# Designing a minibinder against a CENP-V/GFA domain-containing protein

The target was a CENP-V/GFA domain-containing protein from Alphaproteobacteria.

Target sequence: MTHSPIHPGVTEFTGHCLCGTIRFHGSYDDTHGLKACHCSQCRRWSGHVWAAILPRTLEISGEPKWYRASDFARRGFCGDCGSSLFWQRDGSPIIDVAAGAIDSPTGLRLQGHIFVADKGDYYDIADGLPQDARE

Starting binder sequence: MRYEFTYERDGAYARLNYDRREGSPDPPYFVGRDRRGNTYIYIFSDDELDMDEEEARALFERRLEEVLR

The two are predicted to dock like this:
């Protein structure tokens, strides 16, 4: 009798924008980890660093507005309250979802930092987690 | 092997892309959008990746019913 290796857990989540017009729920697995992005777009868009999960399943209720942030990606936000909710690379079925919009208890722990070469100068990273200069 | 099913009518949209050919950049997936603008995304897990065309079509139809509800 063979026993399959232990697979990463699948965690369900719910969340919403500040005003509740945009709501979502779904699931994610642990294979991608939660990382904070320090790039200038994330900081300008959300008001600080932005961290997102990559869901395996996702249902979004309501109609976010989409901003063309680059020639390869768009950013989704609530048109009523401005919440910075989503990021999507063109051609990908995956929509990244802001960890800050997920209802507690989230089950999430920050696992690292990306685009640290673009980090703002007004804060330090002192948590000892891995830091990647770029993605 | 590759299967693709699409629905687009009366403001609703759905697509299932099942591509297991070597070198495919994306896992198989379903995406949908209902008439109210709600979005539905399902990325297939590894244990869902051995489907023939009939099975993939049946899955598409089940997910499409959720979109059209």

All structures and changes in binding described here were predicted by computer, not measured in the laboratory.

## The pairing strand and its surroundings

Round 1 changed the binder from Y to N at position 40 and S to Y at position 45. Y40 had rested against target E59, while S45 grazed target R56. The variant's predicted affinity fell below that of the starting design, which remained the reference. No reliable complex emerged, leaving the responsible edit unclear.

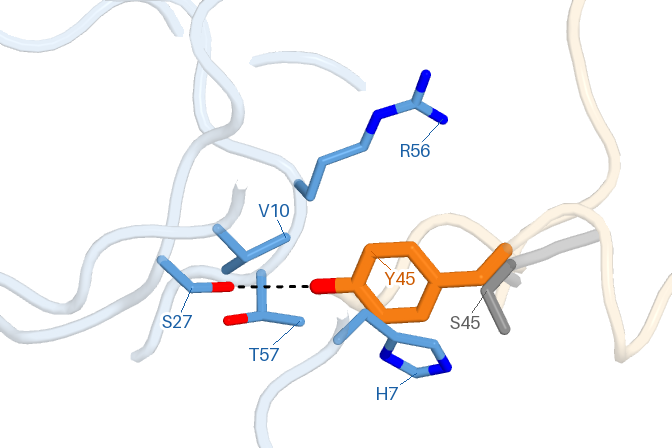
S to Y at position 45 near target R56 and T57, with the old side chain gray, the new one orange and target residues blue. The close-ups each come from a single predicted structure, whose polar contacts are dashed; the discussion ignores those that don't recur across predictions.

Round 2 combined T to G at position 39 with E to K at position 48. Binder T39 had packed against target I60 and paired with its backbone, while E48 brushed target R56. Modelling placed the variant far below the reference. Its placement was uncertain; flexible glycine may have loosened the strand pairing, or lysine may have repelled the arginine.

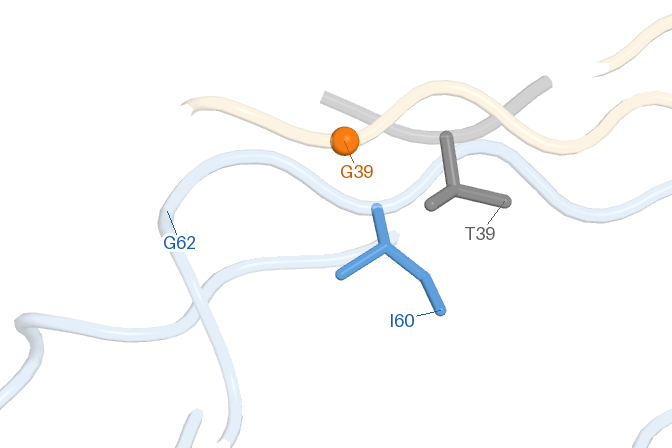
T to G at position 39, beside target I60 and G62.

Round 3 introduced N to L at position 17, in a strand, and D to P at position 47, in a loop. Neither old residue had steadily touched the target. The prediction was an improvement, and this variant became the reference. Neither new residue made steady contact either, but binder V31 now met target P93. Any benefit was presumably indirect.

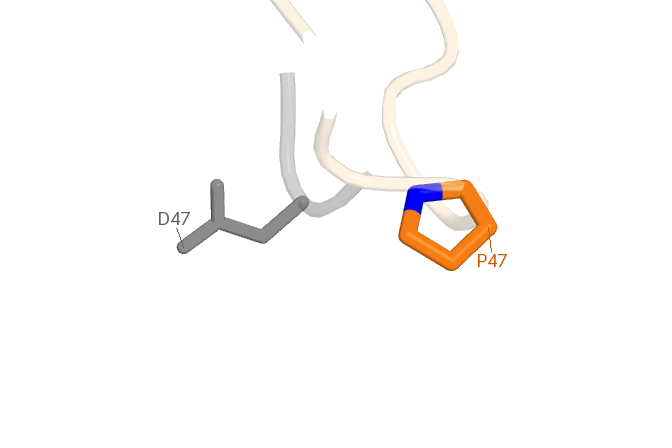
D to P at position 47, with the old binder laid onto the new pose and no target residue close enough to draw.

Round 4 changed G to R at position 37, where the binder had lightly touched target G62 and E63. The computed outcome was a large loss of binding. Despite the nearby glutamate, no dependable arrangement was found. The site may need glycine's small size or unusual backbone angles.

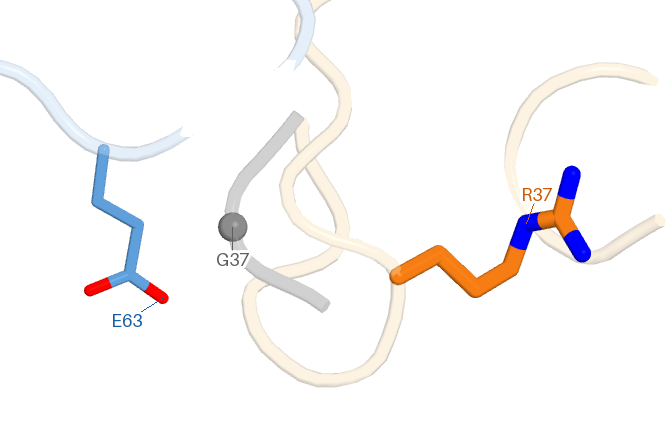
G to R at position 37 near target E63, with the variant laid onto the earlier pose.

Round 5 paired N to Q at position 38 with Y to N at position 42. Binder N38 had contacted target S61 and hydrogen-bonded to the G62 backbone; binder Y42 had covered target T57 and hydrogen-bonded to E59. The variant was predicted to associate much less readily than the reference. It lacked a convincing pose, perhaps because both side chains now had an unsuitable reach.

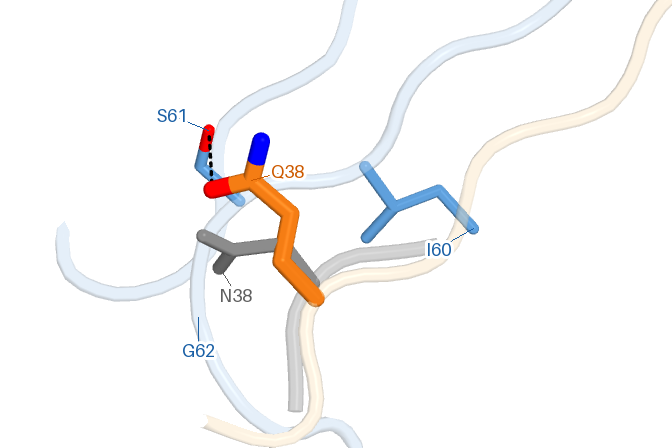
N to Q at position 38, beside target I60, S61 and G62.

Round 6 tried N to T at position 38 and I to M at position 41. Binder N38 had engaged target S61 and G62, while I41 paired with the target's L58 backbone and packed against L58 and I95. Predicted affinity stayed about level, and the reference was kept. Threonine only skimmed target I60 and S61, whereas methionine kept the pairing and reached target P55, T57, P93 and I94. Binder D26 also met target P93. Gains and losses may have cancelled.

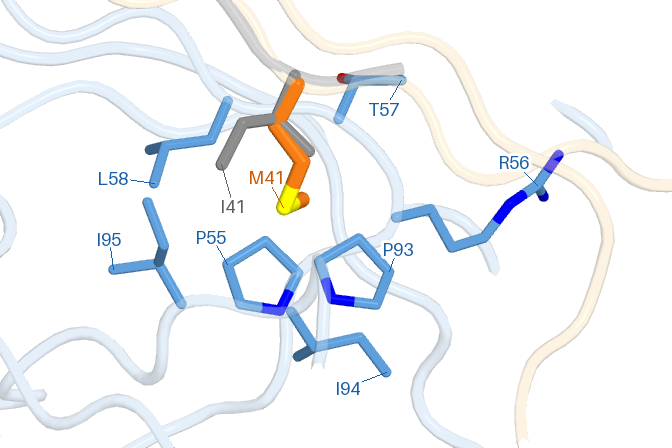
I to M at position 41, among target P55 to L58 and P93 to I95.

Round 7 changed G to S at position 37 and I to Y at position 43. Binder G37 had skirted target G62 and E63; I43 had paired with the target's R56 backbone and nestled against R56, P93 and I94. The calculation ranked this variant far below the reference. No trustworthy complex resulted, and either larger side chain could have crowded its site.

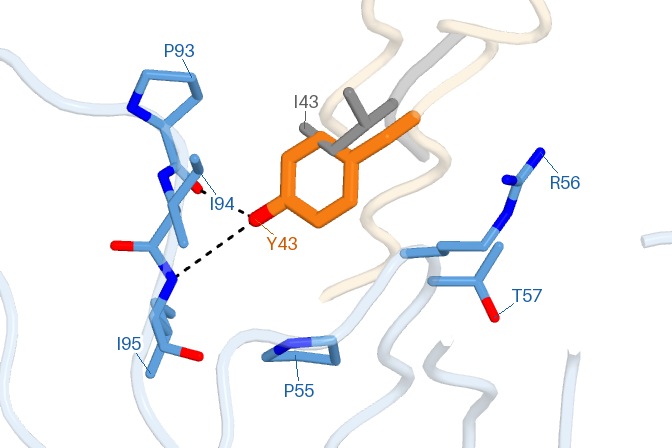
I to Y at position 43, near target R56, P93 and I94.

## Around the target's P93 loop

Round 8 combined V to L at position 31 with R to E at position 33. Binder V31 had touched target P93, and R33 had formed a salt bridge with target E63. The prediction was a severe impairment. The binding geometry was unresolved. Placing one negative charge opposite another was a plausible cause, though leucine may have contributed.

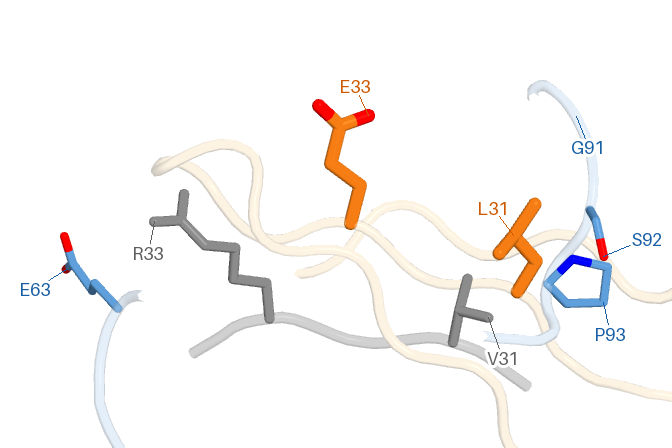
V to L at position 31 and R to E at position 33 near target P93 and E63, with the variant laid onto the earlier pose.

Round 9 changed I to H at position 41, whose side chain had lain against target L58 and I95. The modelled outcome was a loss of binding. Histidine kept the strand pairing and hydrogen-bonded to the target's P93 backbone, but binder T39 stopped packing against target I60. Contacts gained here and elsewhere apparently did not repay putting a polar ring in hydrophobic surroundings.

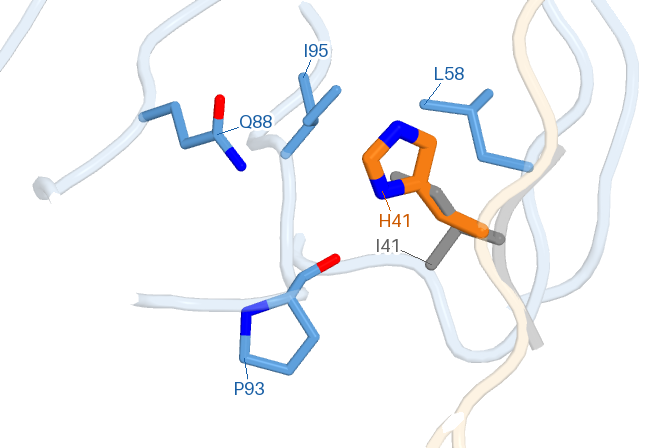
I to H at position 41, among target L58, Q88, P93 and I95.

Round 10 changed D to Y at position 26, a loop site with no steady target contact in the reference. The variant was expected to associate more readily and became the new reference. Tyrosine lay against target S92 and P93, and binder S45 gained a hydrogen bond to target R56, although I41 lost its packing against target L58. Aromatic rings stack well on proline, which probably explained the gain.

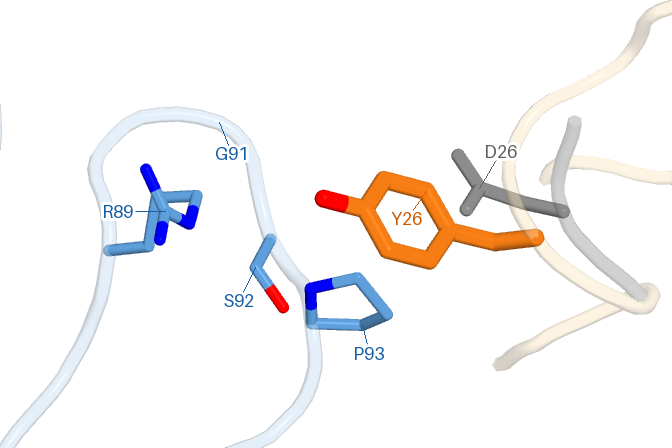
D to Y at position 26, near target R89, G91, S92 and P93.

Round 11 made the edit Y to L at both positions 26 and 40. The first ring had covered target S92 and P93, and the second target E59. Predicted affinity sank far below the reference. No pose was credible, suggesting that leucine could not replace a flat ring at one or both sites.

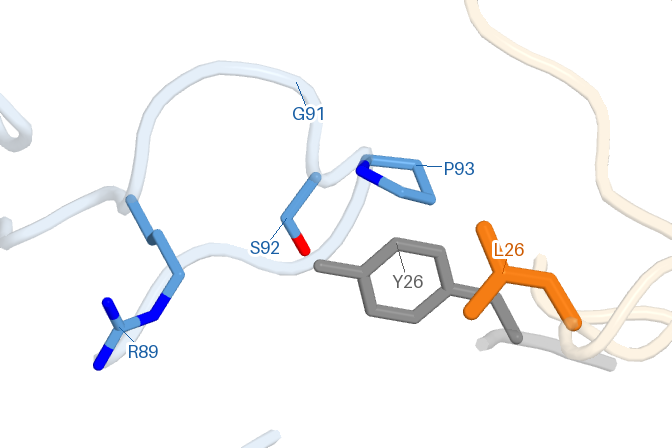
Y to L at position 26, near target S92 and P93.

Round 12 joined N to M at position 38 with I to W at position 43. Binder N38 had contacted target S61 and G62, and I43 target R56, P93 and I94. Modelling put the pair far beneath the reference. The binder could not be placed reliably. Tryptophan, like tyrosine earlier, may have been too bulky, although neither was tested alone.

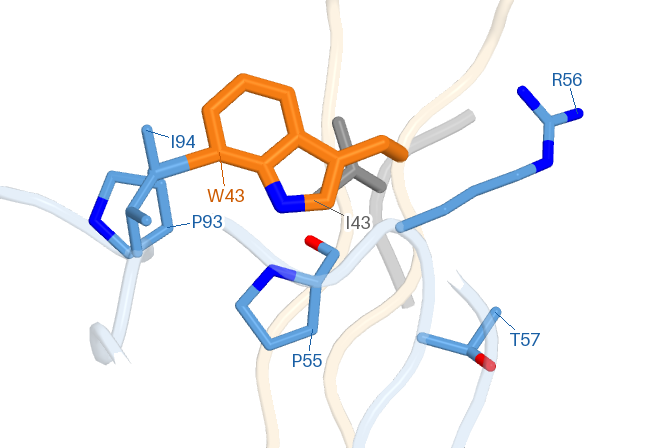
I to W at position 43, near target R56, P93 and I94.

Round 13 changed Y to V at position 29, where the ring had leaned on target P93. A large impairment was predicted. This single edit left no well-defined complex, suggesting that valine was too short to replace an important contact with the proline.

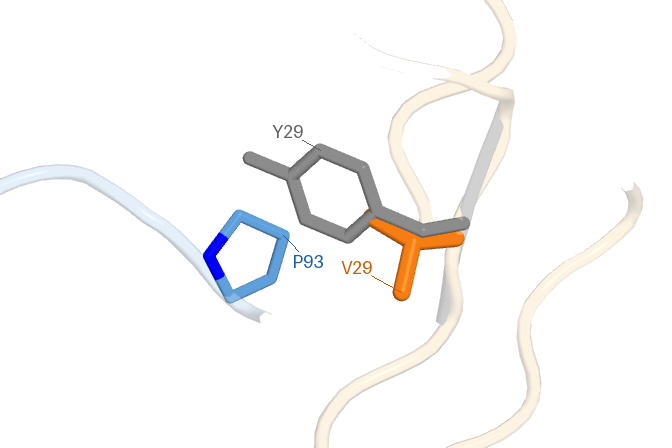
Y to V at position 29, beside target P93.

## Along the target strand around E59

Round 14 combined I to V at position 41 with E to R at position 66. Binder I41 had paired with target L58 and, in this reference, touched target P93 and I95. The binder's helical E66 had no steady contact, though it had initially sat near target E59. The computed outcome was a gain in binding, and both edits entered the reference. Valine kept only the backbone pairing, while arginine packed against target E59 and formed a salt bridge. Charge complementarity was a likely contributor, but the edits were not separated.

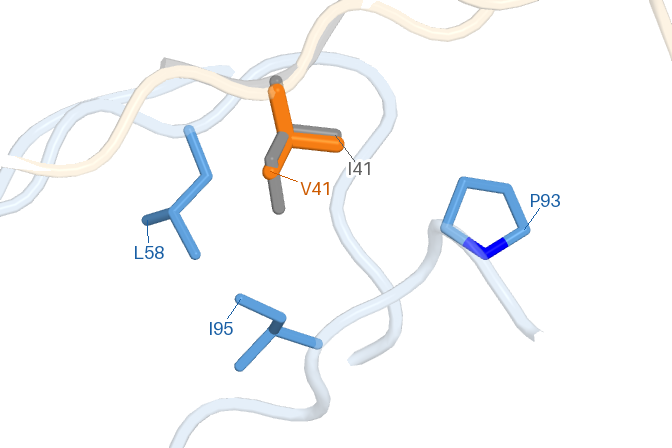
I to V at position 41, among target L58, P93 and I95.

Round 15 tried G to A at position 32, which had lacked steady contact, and S to P at position 45, which had hydrogen-bonded to target R56. The variant was predicted to associate about as readily as the reference, which was retained. Alanine made no lasting contact, and proline rested against target R56, perhaps offsetting the lost bond.

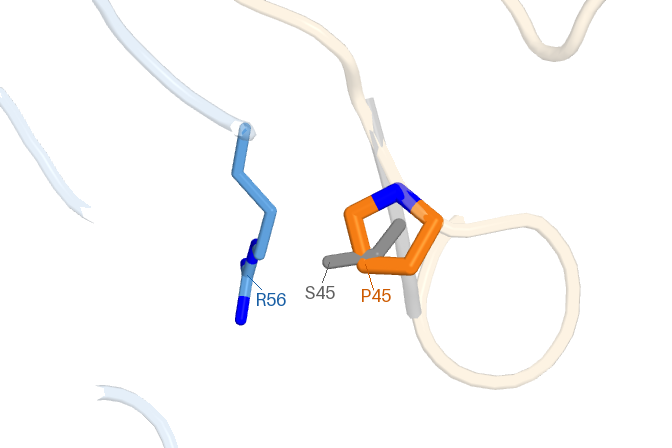
S to P at position 45, beside target R56.

Round 16 changed N to V at position 38 and V to F at position 41. Binder N38 had engaged target S61 and G62, and V41 the backbone of target L58. Expected affinity dropped far below the reference. Phenylalanine touched target P55 to L58 and P93 to I95, and valine shifted to target E59. However, binder T39 lost its packing on target I60, and Y42 its hold on target E59. The ring may have displaced the strand, or the asparagine's loss may have mattered.

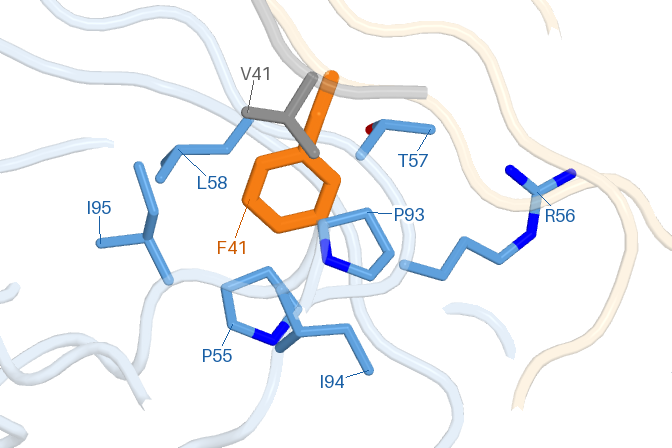
V to F at position 41, among target P55 to L58 and P93 to I95.

Round 17 combined T to I at position 39 with Y to R at position 40, sites that had contacted target I60 and E59, respectively. The calculation placed the variant below the reference. Isoleucine kept the pairing and also reached target W66. Binder R40 formed a salt bridge with target E59 while binder R66 lost its own, suggesting that the arginines competed for one partner.

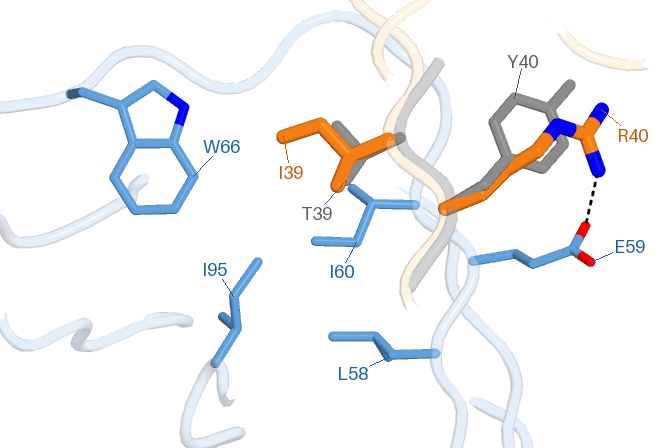
T to I at position 39 and Y to R at position 40, near target E59, I60 and W66.

## The whole interface

The best design came from round 14 and was predicted to bind far better than the start. It carried N to L at position 17, D to Y at position 26, I to V at position 41, D to P at position 47 and E to R at position 66.

Final binder sequence: MRYEFTYERDGAYARLLYDRREGSPYPPYFVGRDRRGNTYVYIFSDPELDMDEEEARALFERRLERVLR

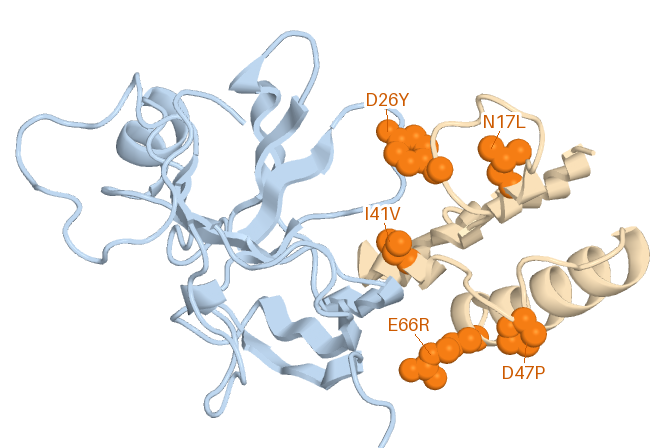
The final complex, with the target pale blue, the binder pale orange and side chains that differ from the start as orange spheres.

The predictions favored a binder strand whose T39, V41 and I43 paired with the backbones of target I60, L58 and R56. Binder Y26, Y29 and V31 supplied aromatic and hydrophobic cover for target P93. Binder Y40 and Y42 lay against target E59, and arginines at binder positions 33 and 66 met target E63 and E59. Position 41 suited a modest hydrophobic side chain, position 37 glycine, and position 38 apparently a small polar residue.

The predictions argued against arginine at binder position 37, histidine at 41 and valine at 29. Less certainly, because the edits came in pairs, they disfavored large rings at 41 or 43, glycine at 39, negative charge at 33, replacing the other interface tyrosines, and a second arginine facing target E59. Extra contacts did not reliably help when they displaced existing ones.